# Designing a minibinder for a DUF2577 domain-containing protein

A surface that mixes oily and polar groups poses two problems at once: a binder must cover the hydrophobic side chains while supplying partners for the polar groups it takes away from water. The target here, a DUF2577 domain-containing protein from Eubacteriales, presents such a surface, with largely hydrophobic helix and strand faces beside loops bearing charges and hydroxyls.

Target sequence: MFLPEIQLSIKNYLETIKLTDYVYGEITSLSPLRIKIDQKLELPDSVIILTSNVIEKKIIVGVEEITINEGLQINDKVILLRVEKGQKFIVLSKVV

Starting design, an 88-residue helical minibinder: SEEFDKEAEEILEELEEELEEAEKINEEEAIDFVNWMKSLLDIVLYLRKLGEKDPEKAEEAKRYLKIVKGIWKVTKPILIKYLKEKRQ

Predicted structure:
Amino acid sequence: MFLPEIQLSIKNYLETIKLTDYVYGEITSLSPLRIKIDQKLELPDSVIILTSNVIEKKIIVGVEEITINEGLQINDKVILLRVEKGQKFIVLSKVV
Amino acid sequence: SEEFDKEAEEILEELEEELEEAEKINEEEAIDFVNWMKSLLDIVLYLRKLGEKDPEKAEEAKRYLKIVKGIWKVTKPILIKYLKEKRQ
């Protein structure tokens, strides 16, 4: 399975290099987007940068619309890169 | 810097090559491969813009580019394995 294997590989790599500029988060809201990274810290949409692997994508097959990536869901766990001295957070990937 | 631009172009070129190969297979089967590679591509492009805006942020962008290169290095073999399986 591709995505779980990728997600584990990223986690192991980041933990191996002991980088302090990544954090784990959990999706607590989708509209508006909110990601909790600490018991008392929840990131607002304005500082979150999404990447393609976590964005919903649909295609049209004949007359049907098929969702081929569901995107982020409530309670999903993610890895974020903390950039611009904590002013922005990039959602790198979901984690298992 | 020219070193940053060269390193960024190298990873972008690799990602674009693999994206072309992934887009040749059934879209439903390729979507996870494509979205993963596009995520890395998006981050590299973000870092290029970050470095252009502010010289102080250029050092941050360079450090993060090395991290992204490492992530690509460890995930690329996994991607190639699955792409090979899907094309067979």
């Amino acid at each position: 399975m591709f995505l779980p294997e990728i997600q584990l590989s990223i986690k192991n790599y980041l933990e191996t290099i002991k980088l302090t500029d990544y954090v784990y988060g959990e999706i607590t809201s989708l509209s508006p987007l909110r990601i909790k990274i600490d018991q008392k810290l929840e990131l607002p949409d304005s500082v979150i940068i999404l990447t393609s692997n976590v964005i919903e994508k649909k295609i049209i097959v004949g007359v049907e619309e098929i969702t081929i990536n569901e995107g982020l869901q409530i309670n999903d766990k993610v890895i974020l890169l903390r950039v611009e001295k904590g002013q922005k957070f990039i959602v790198l990937s979901k984690v298992v | 810097s020219e070193e940053f631009d060269k390193e960024a172009e190298e990873i972008l070129e690799e990602l674009e090559e693999e994206l072309e190969e992934a887009e040749k297979i059934n879209e439903e089967e390729a979507i996870d491969f494509v979205n993963w590679m596009k995520s890395l591509l998006d981050i590299v492009l973000y870092l290029r813009k970050l470095g252009e805006k502010d010289p102080e942020k250029a050092e941050e962008a360079k450090r993060y580019l090395k991290i992204v290169k490492g992530i690509w290095k460890v995930t690329k073999p996994i991607l190639i394995k699955y792409l090979k399986e899907k094309r067979q």

All structures and effects on binding described here are computed rather than measured. Each candidate applies several swaps to the baseline, the best design so far, and replaces it only by ranking better.

## 1. G70L + I78A

On binder helix 3, G70 grazes target Y13, and I78 rests against target F2, E5 and I6. The pair of swaps is predicted to weaken binding greatly. No reliable bound arrangement emerges, so crowding at 70 and lost packing at 78 are only possible explanations.

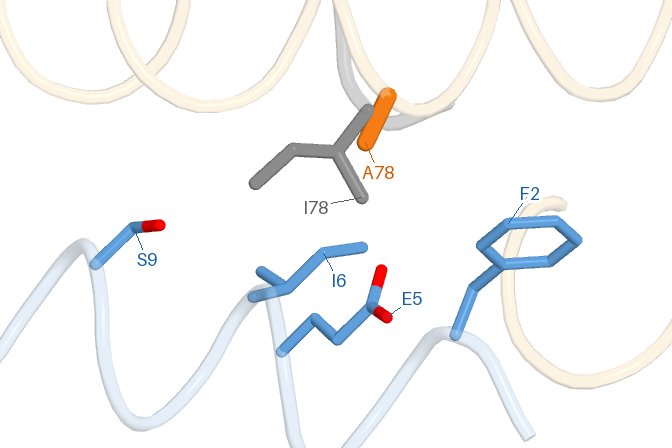
I78A beside target F2, E5, I6 and S9, with the old side chain gray, the new one orange and target residues blue. Each close-up shows one of several predicted models, with close polar atoms joined by dashes; the text follows the consensus of the predictions, so the two can differ.

## 2. E28F + W36T + L50K + Y64W

On helix 2, E28 touches target I59, W36 target F2, I6 and I10, and L50 target E84. Y64, on helix 3, lies against target D21, L81 and V83. The combination is predicted to be neutral and is not kept. F28 adds target I68, T36 bonds to target N53's backbone, and W64 reaches target L19 but loses a backbone hydrogen bond to target R82. Gains and losses may cancel.

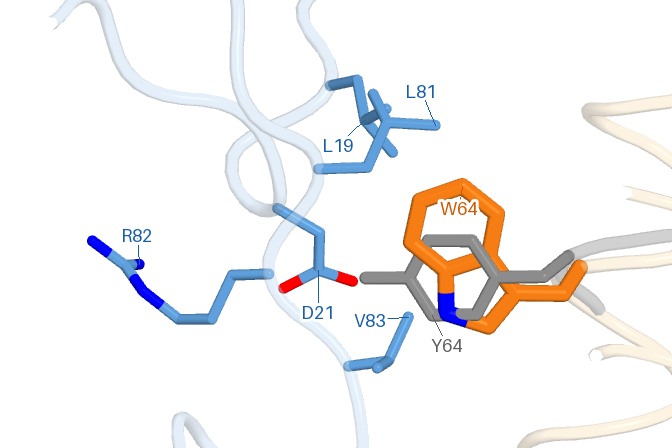
Y64W with target L19, D21, L81, R82 and V83.

## 3. L50K + K57Y

Binder L50 touches target E84, with which binder K57, on helix 3, forms a salt bridge. This candidate ranks better and becomes the baseline. Y57 lies against target E84 and K85, while K50 only brushes that glutamate. The binder also shifts, pairing its D32 with target K57, so the benefit may come from the overall fit.

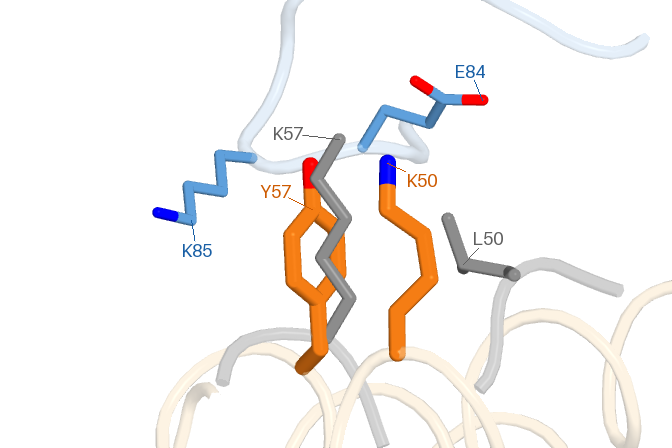
K57Y and L50K with target E84 and K85.

## 4. E60W + Y82F

On helix 3, E60 contacts target V83 and hydrogen-bonds to the backbone of target E84 and K85; Y82 touches target F2. The swaps are predicted to diminish binding sharply. F82 keeps its contact, but W60 lies against target D21 instead. A likely cost is the missing carboxylate, which is well suited to accepting backbone hydrogen bonds.

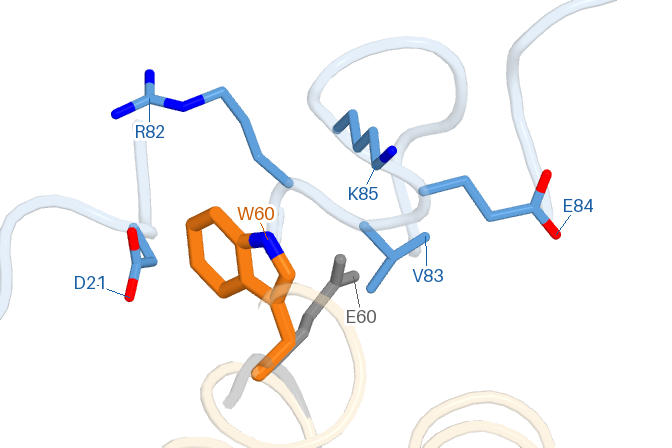
E60W with target D21, V83, E84 and K85.

## 5. G70S + L79I

G70 sits close to target Y13, and L79, further along helix 3, meets target F2. The result is expected to be a much weaker binder. I79 retains its partner and S70 hydrogen-bonds to target Y13, but binder I71 loses that ring. The new bond may not repay the displaced packing.

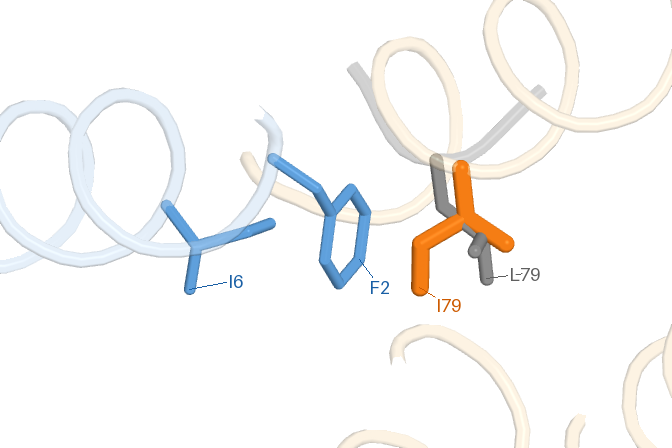
L79I with target F2 and I6.

## 6. E29Q + S39E

On helix 2, E29 touches target I68, while S39 has no consistent partner. These swaps are predicted to boost binding greatly, and both are carried forward. Q29 adds target F2, and E39 hydrogen-bonds to the side chain and backbone of target S52, probably thanks to its longer reach. Binder K50 also gains a salt bridge to target E84, so the credit may be shared.

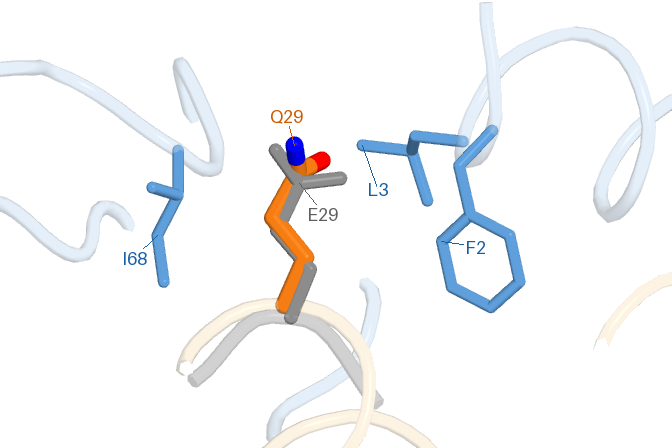
E29Q with target F2, L3 and I68.

## 7. E39S + E60Y

E39 holds target S52, and E60 holds the backbone of target E84 and K85. Replacing both ranks far worse. S39 finds no lasting partner, Y60 merely leans on target K85, and binder K50 loses its salt bridge. Releasing two polar anchors together plausibly explains the drop.

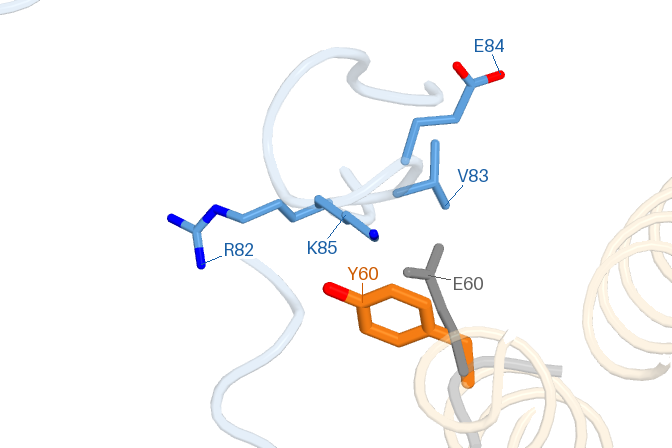
E60Y with target R82, V83, E84 and K85.

## 8. D32E + G70Q

D32, on helix 2, pairs with target K57, and G70 skims target Y13. The change is predicted to be deleterious. E32 preserves the salt bridge and Q70 rests on the tyrosine, so the contacts offer no clear explanation.

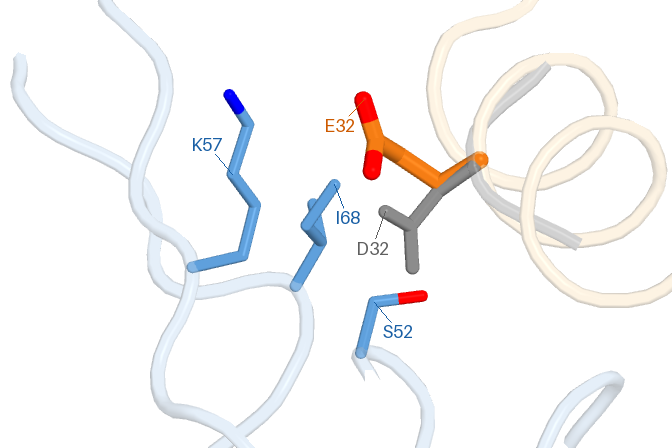
D32E with target S52, K57 and I68.

## 9. F33Y + E60M

F33, on helix 2, covers target F2 and I6, while E60 grips the target's E84–K85 loop. This candidate is expected to bind much more weakly. Y33 keeps both partners, whereas M60 scarcely reaches target R82 and K85. Suspicion again falls on the lost backbone bonds.

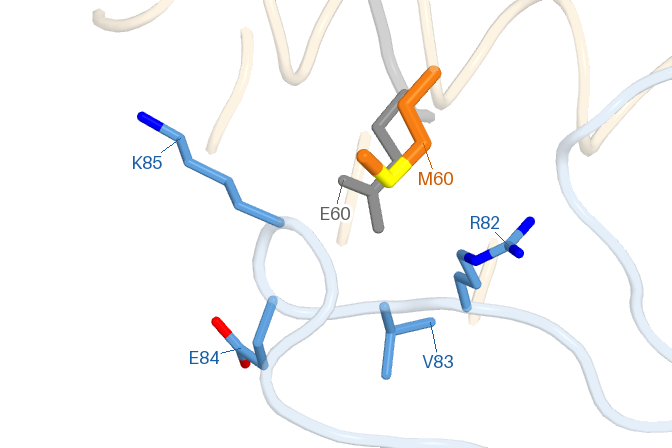
E60M with target R82, V83, E84 and K85.

## 10. E28W + D54E + I78W + Y82R

E28 touches target I59, and D54, in a binder loop, pairs with target K85. I78 and Y82 both contact target F2. The four swaps rank far worse. W28 keeps its partner, but E54 loses the salt bridge, and W78 and R82 exchange target F2 for L3. Either loss could matter.

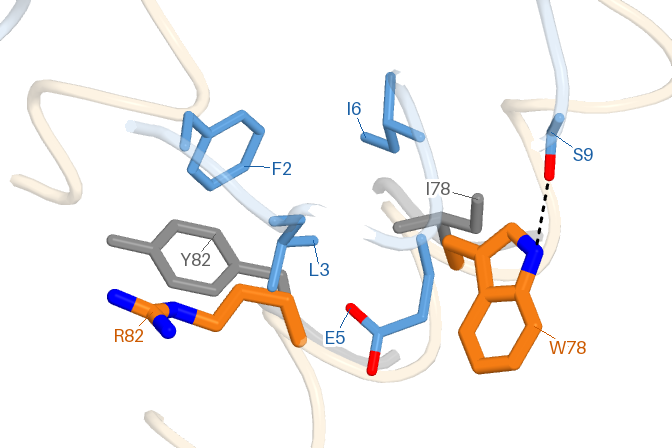
I78W and Y82R with target F2, L3, E5 and I6.

## 11. F33R + E60L + L79V + Y82R

F33, L79 and Y82 gather around target F2, and E60 bonds to the target's E84–K85 backbone. Binding is predicted to weaken greatly. All three replacements near F2 still touch it, and R33 bonds to target N53, but L60 lets go of the loop. That loss and two charges beside an oily patch are plausible causes.

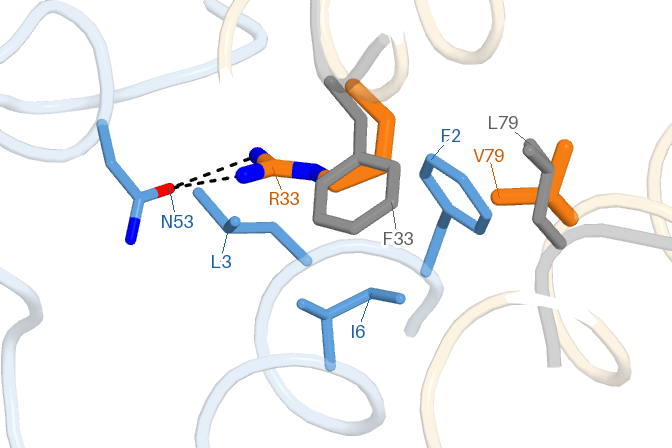
F33R and L79V with target F2, L3, I6 and N53.

## 12. Y46F + G70A

Y46, on helix 2, hydrogen-bonds to target E84, and G70 lightly contacts target Y13. The pair is predicted to be strongly deleterious. F46 lacks the bonding hydroxyl, while A70 meets target Y13 and binder I71 loses it, as in candidate 5. Even a methyl group may disturb this packing, though the two swaps' effects cannot be separated.

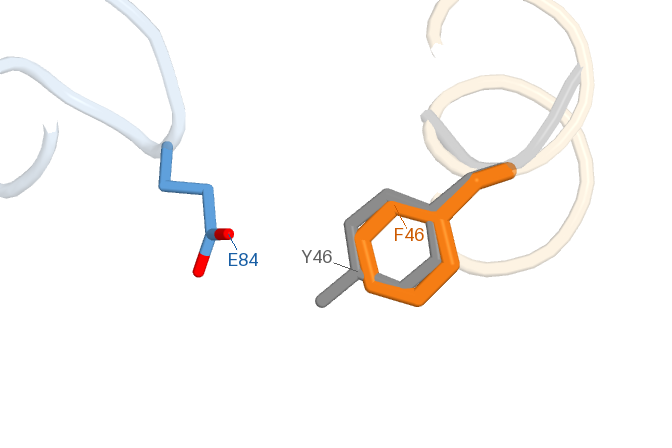
Y46F with target E84.

## 13. D32N + W36S

D32 forms a salt bridge with target K57, and W36 spans target I10, T51, S52, N53 and L92. The swaps are predicted to strengthen binding and enter the baseline. N32 bonds to target S52's backbone and touches target I68, while S36 keeps target S52 and N53. Binder E28 now reaches target I68, and binder L40 target T51, suggesting that less bulk lets helix 2 settle better.

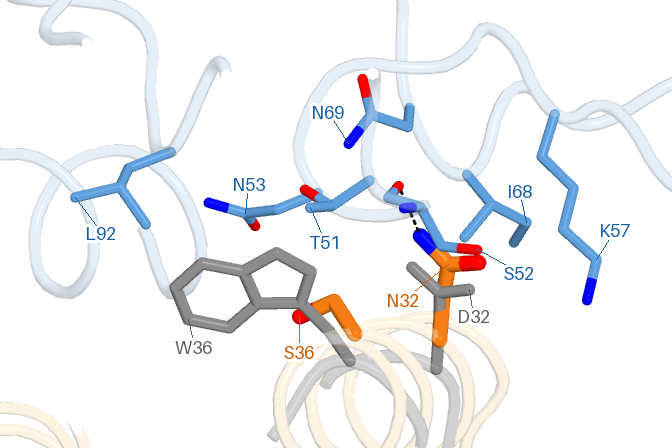
W36S and D32N with target T51, S52, N53, K57, I68 and L92.

## 14. N26P + Y64L + L79V + K84A

Binder N26, in a loop, and K84, on helix 3, have no stable target contacts. Y64 bonds to the backbone of target D21 and R82, and L79 touches target F2. The set is predicted to be beneficial and is kept. V79 retains its contact and L64 only grazes target L81 and I90, but binder F33, E60 and I67 gain packing partners. Better seating, or proline stiffening the loop, may contribute.

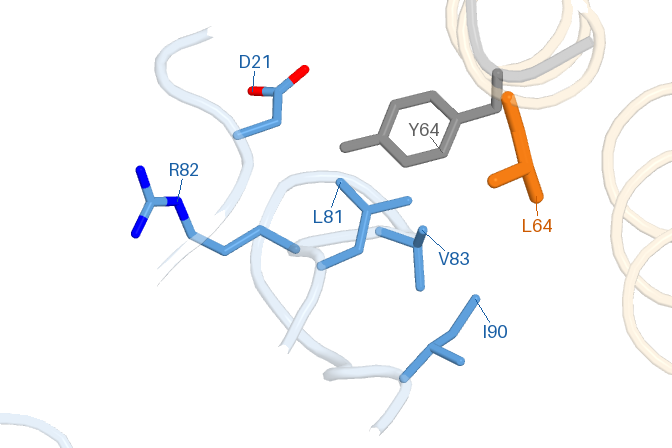
Y64L with target D21, L81, R82, V83 and I90.

## 15. S36I + L40Y + L47H + E56W

Along helix 2, S36 touches target S52 and N53, L40 covers target T51 and L92, and L47 brushes target E84. E56, on helix 3, meets target K85. The candidate ranks worse. Y40 adds a bond to target L92's backbone and W56 reaches target E84, but binder N32 loses its bond to target S52. Extra bulk may unseat helix 2.

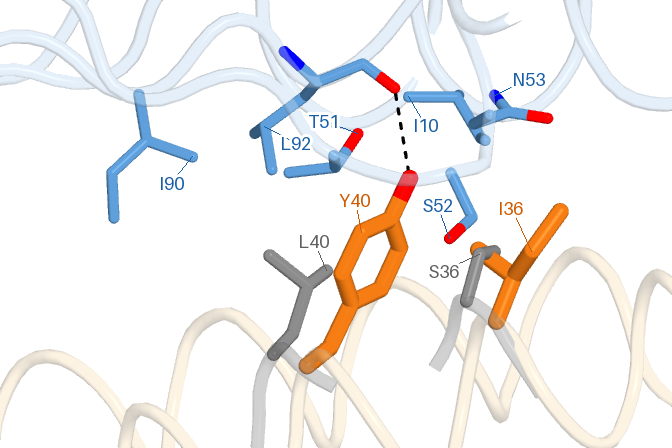
L40Y and S36I with target T51, S52, N53 and L92.

## 16. N32Q + Y82P

N32 bonds to target S52's backbone, and Y82 rests on target F2. These swaps are predicted to diminish binding severely. The complex cannot be modelled with confidence, leaving the new contacts unknown. Proline may disrupt the end of helix 3, and glutamine may be too long for its site.

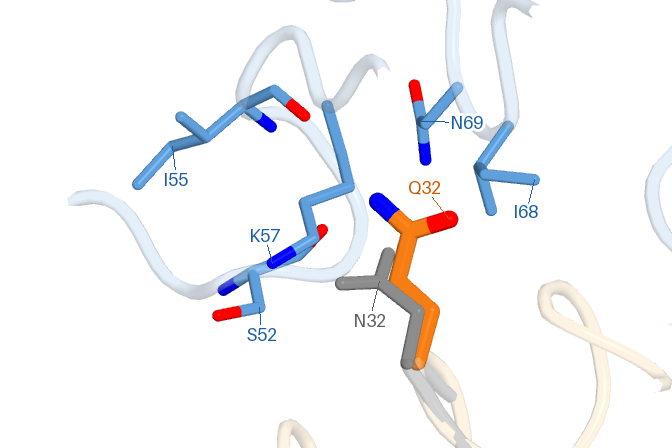
N32Q laid onto the earlier design's pose, with target S52, K57 and I68.

## 17. N32E + L47H + E56N + E60I

N32 engages target S52 and I68, while L47, E56 and E60 face the target's E84–K85 loop. A much weaker binder is expected. H47 and N56 touch the loop, but E32 and I60 lose their predecessors' backbone bonds, and binder K50 loses its salt bridge. Packing alone apparently cannot replace these polar links.

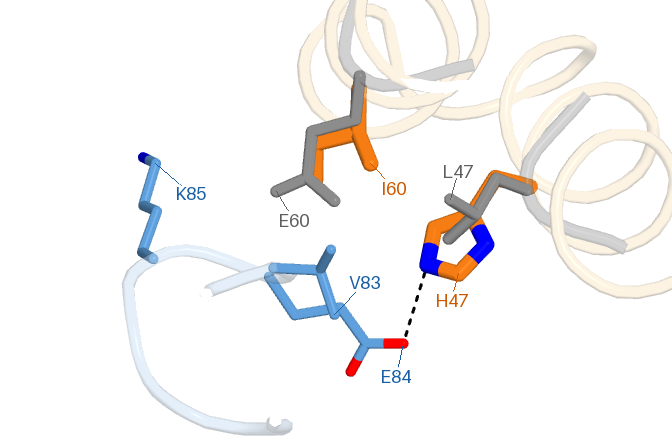
E60I and L47H with target V83, E84 and K85.

## What this target wants from a binder

Candidate 14 is the best design, ranking far better than the start, with a confidently predicted interface. It carries N26P + E29Q + D32N + W36S + S39E + L50K + K57Y + Y64L + L79V + K84A.

Final sequence: SEEFDKEAEEILEELEEELEEAEKIPEEQAINFVNSMKELLDIVLYLRKKGEKDPEYAEEAKRLLKIVKGIWKVTKPIVIKYLAEKRQ

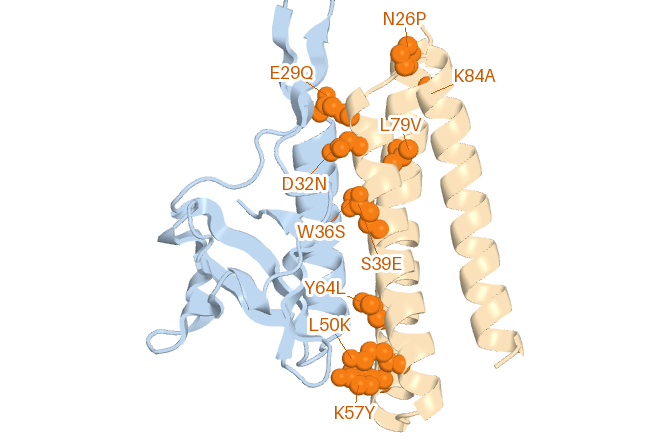
The final complex, with the target pale blue, the binder pale orange and side chains that differ from the start as orange spheres.

Because swaps always come in groups, individual preferences remain inferences. At the target's loops, the predictions favor polar side chains of the right reach. Binder N32 and E39 hydrogen-bond to target S52, and binder E60 holds the target's E84–K85 backbone. Around that loop, binder Y46 and Y57 supply packing, and K50 and D54 supply salt bridges.

Elsewhere they favor hydrophobic cover: binder F33, I78, V79 and Y82 around target F2, binder I71 on target I10 and Y13, and binder L40, I43 and I67 against the target's strands. Glycine at binder position 70 and serine at 36 appear to leave useful room, and position 64 needs no aromatic ring.

The predictions disfavor every candidate that replaces binder E60, I78 or Y82, enlarges G70, or lengthens residue 32. They also caution against adding contacts at the expense of an existing backbone hydrogen bond at these loops.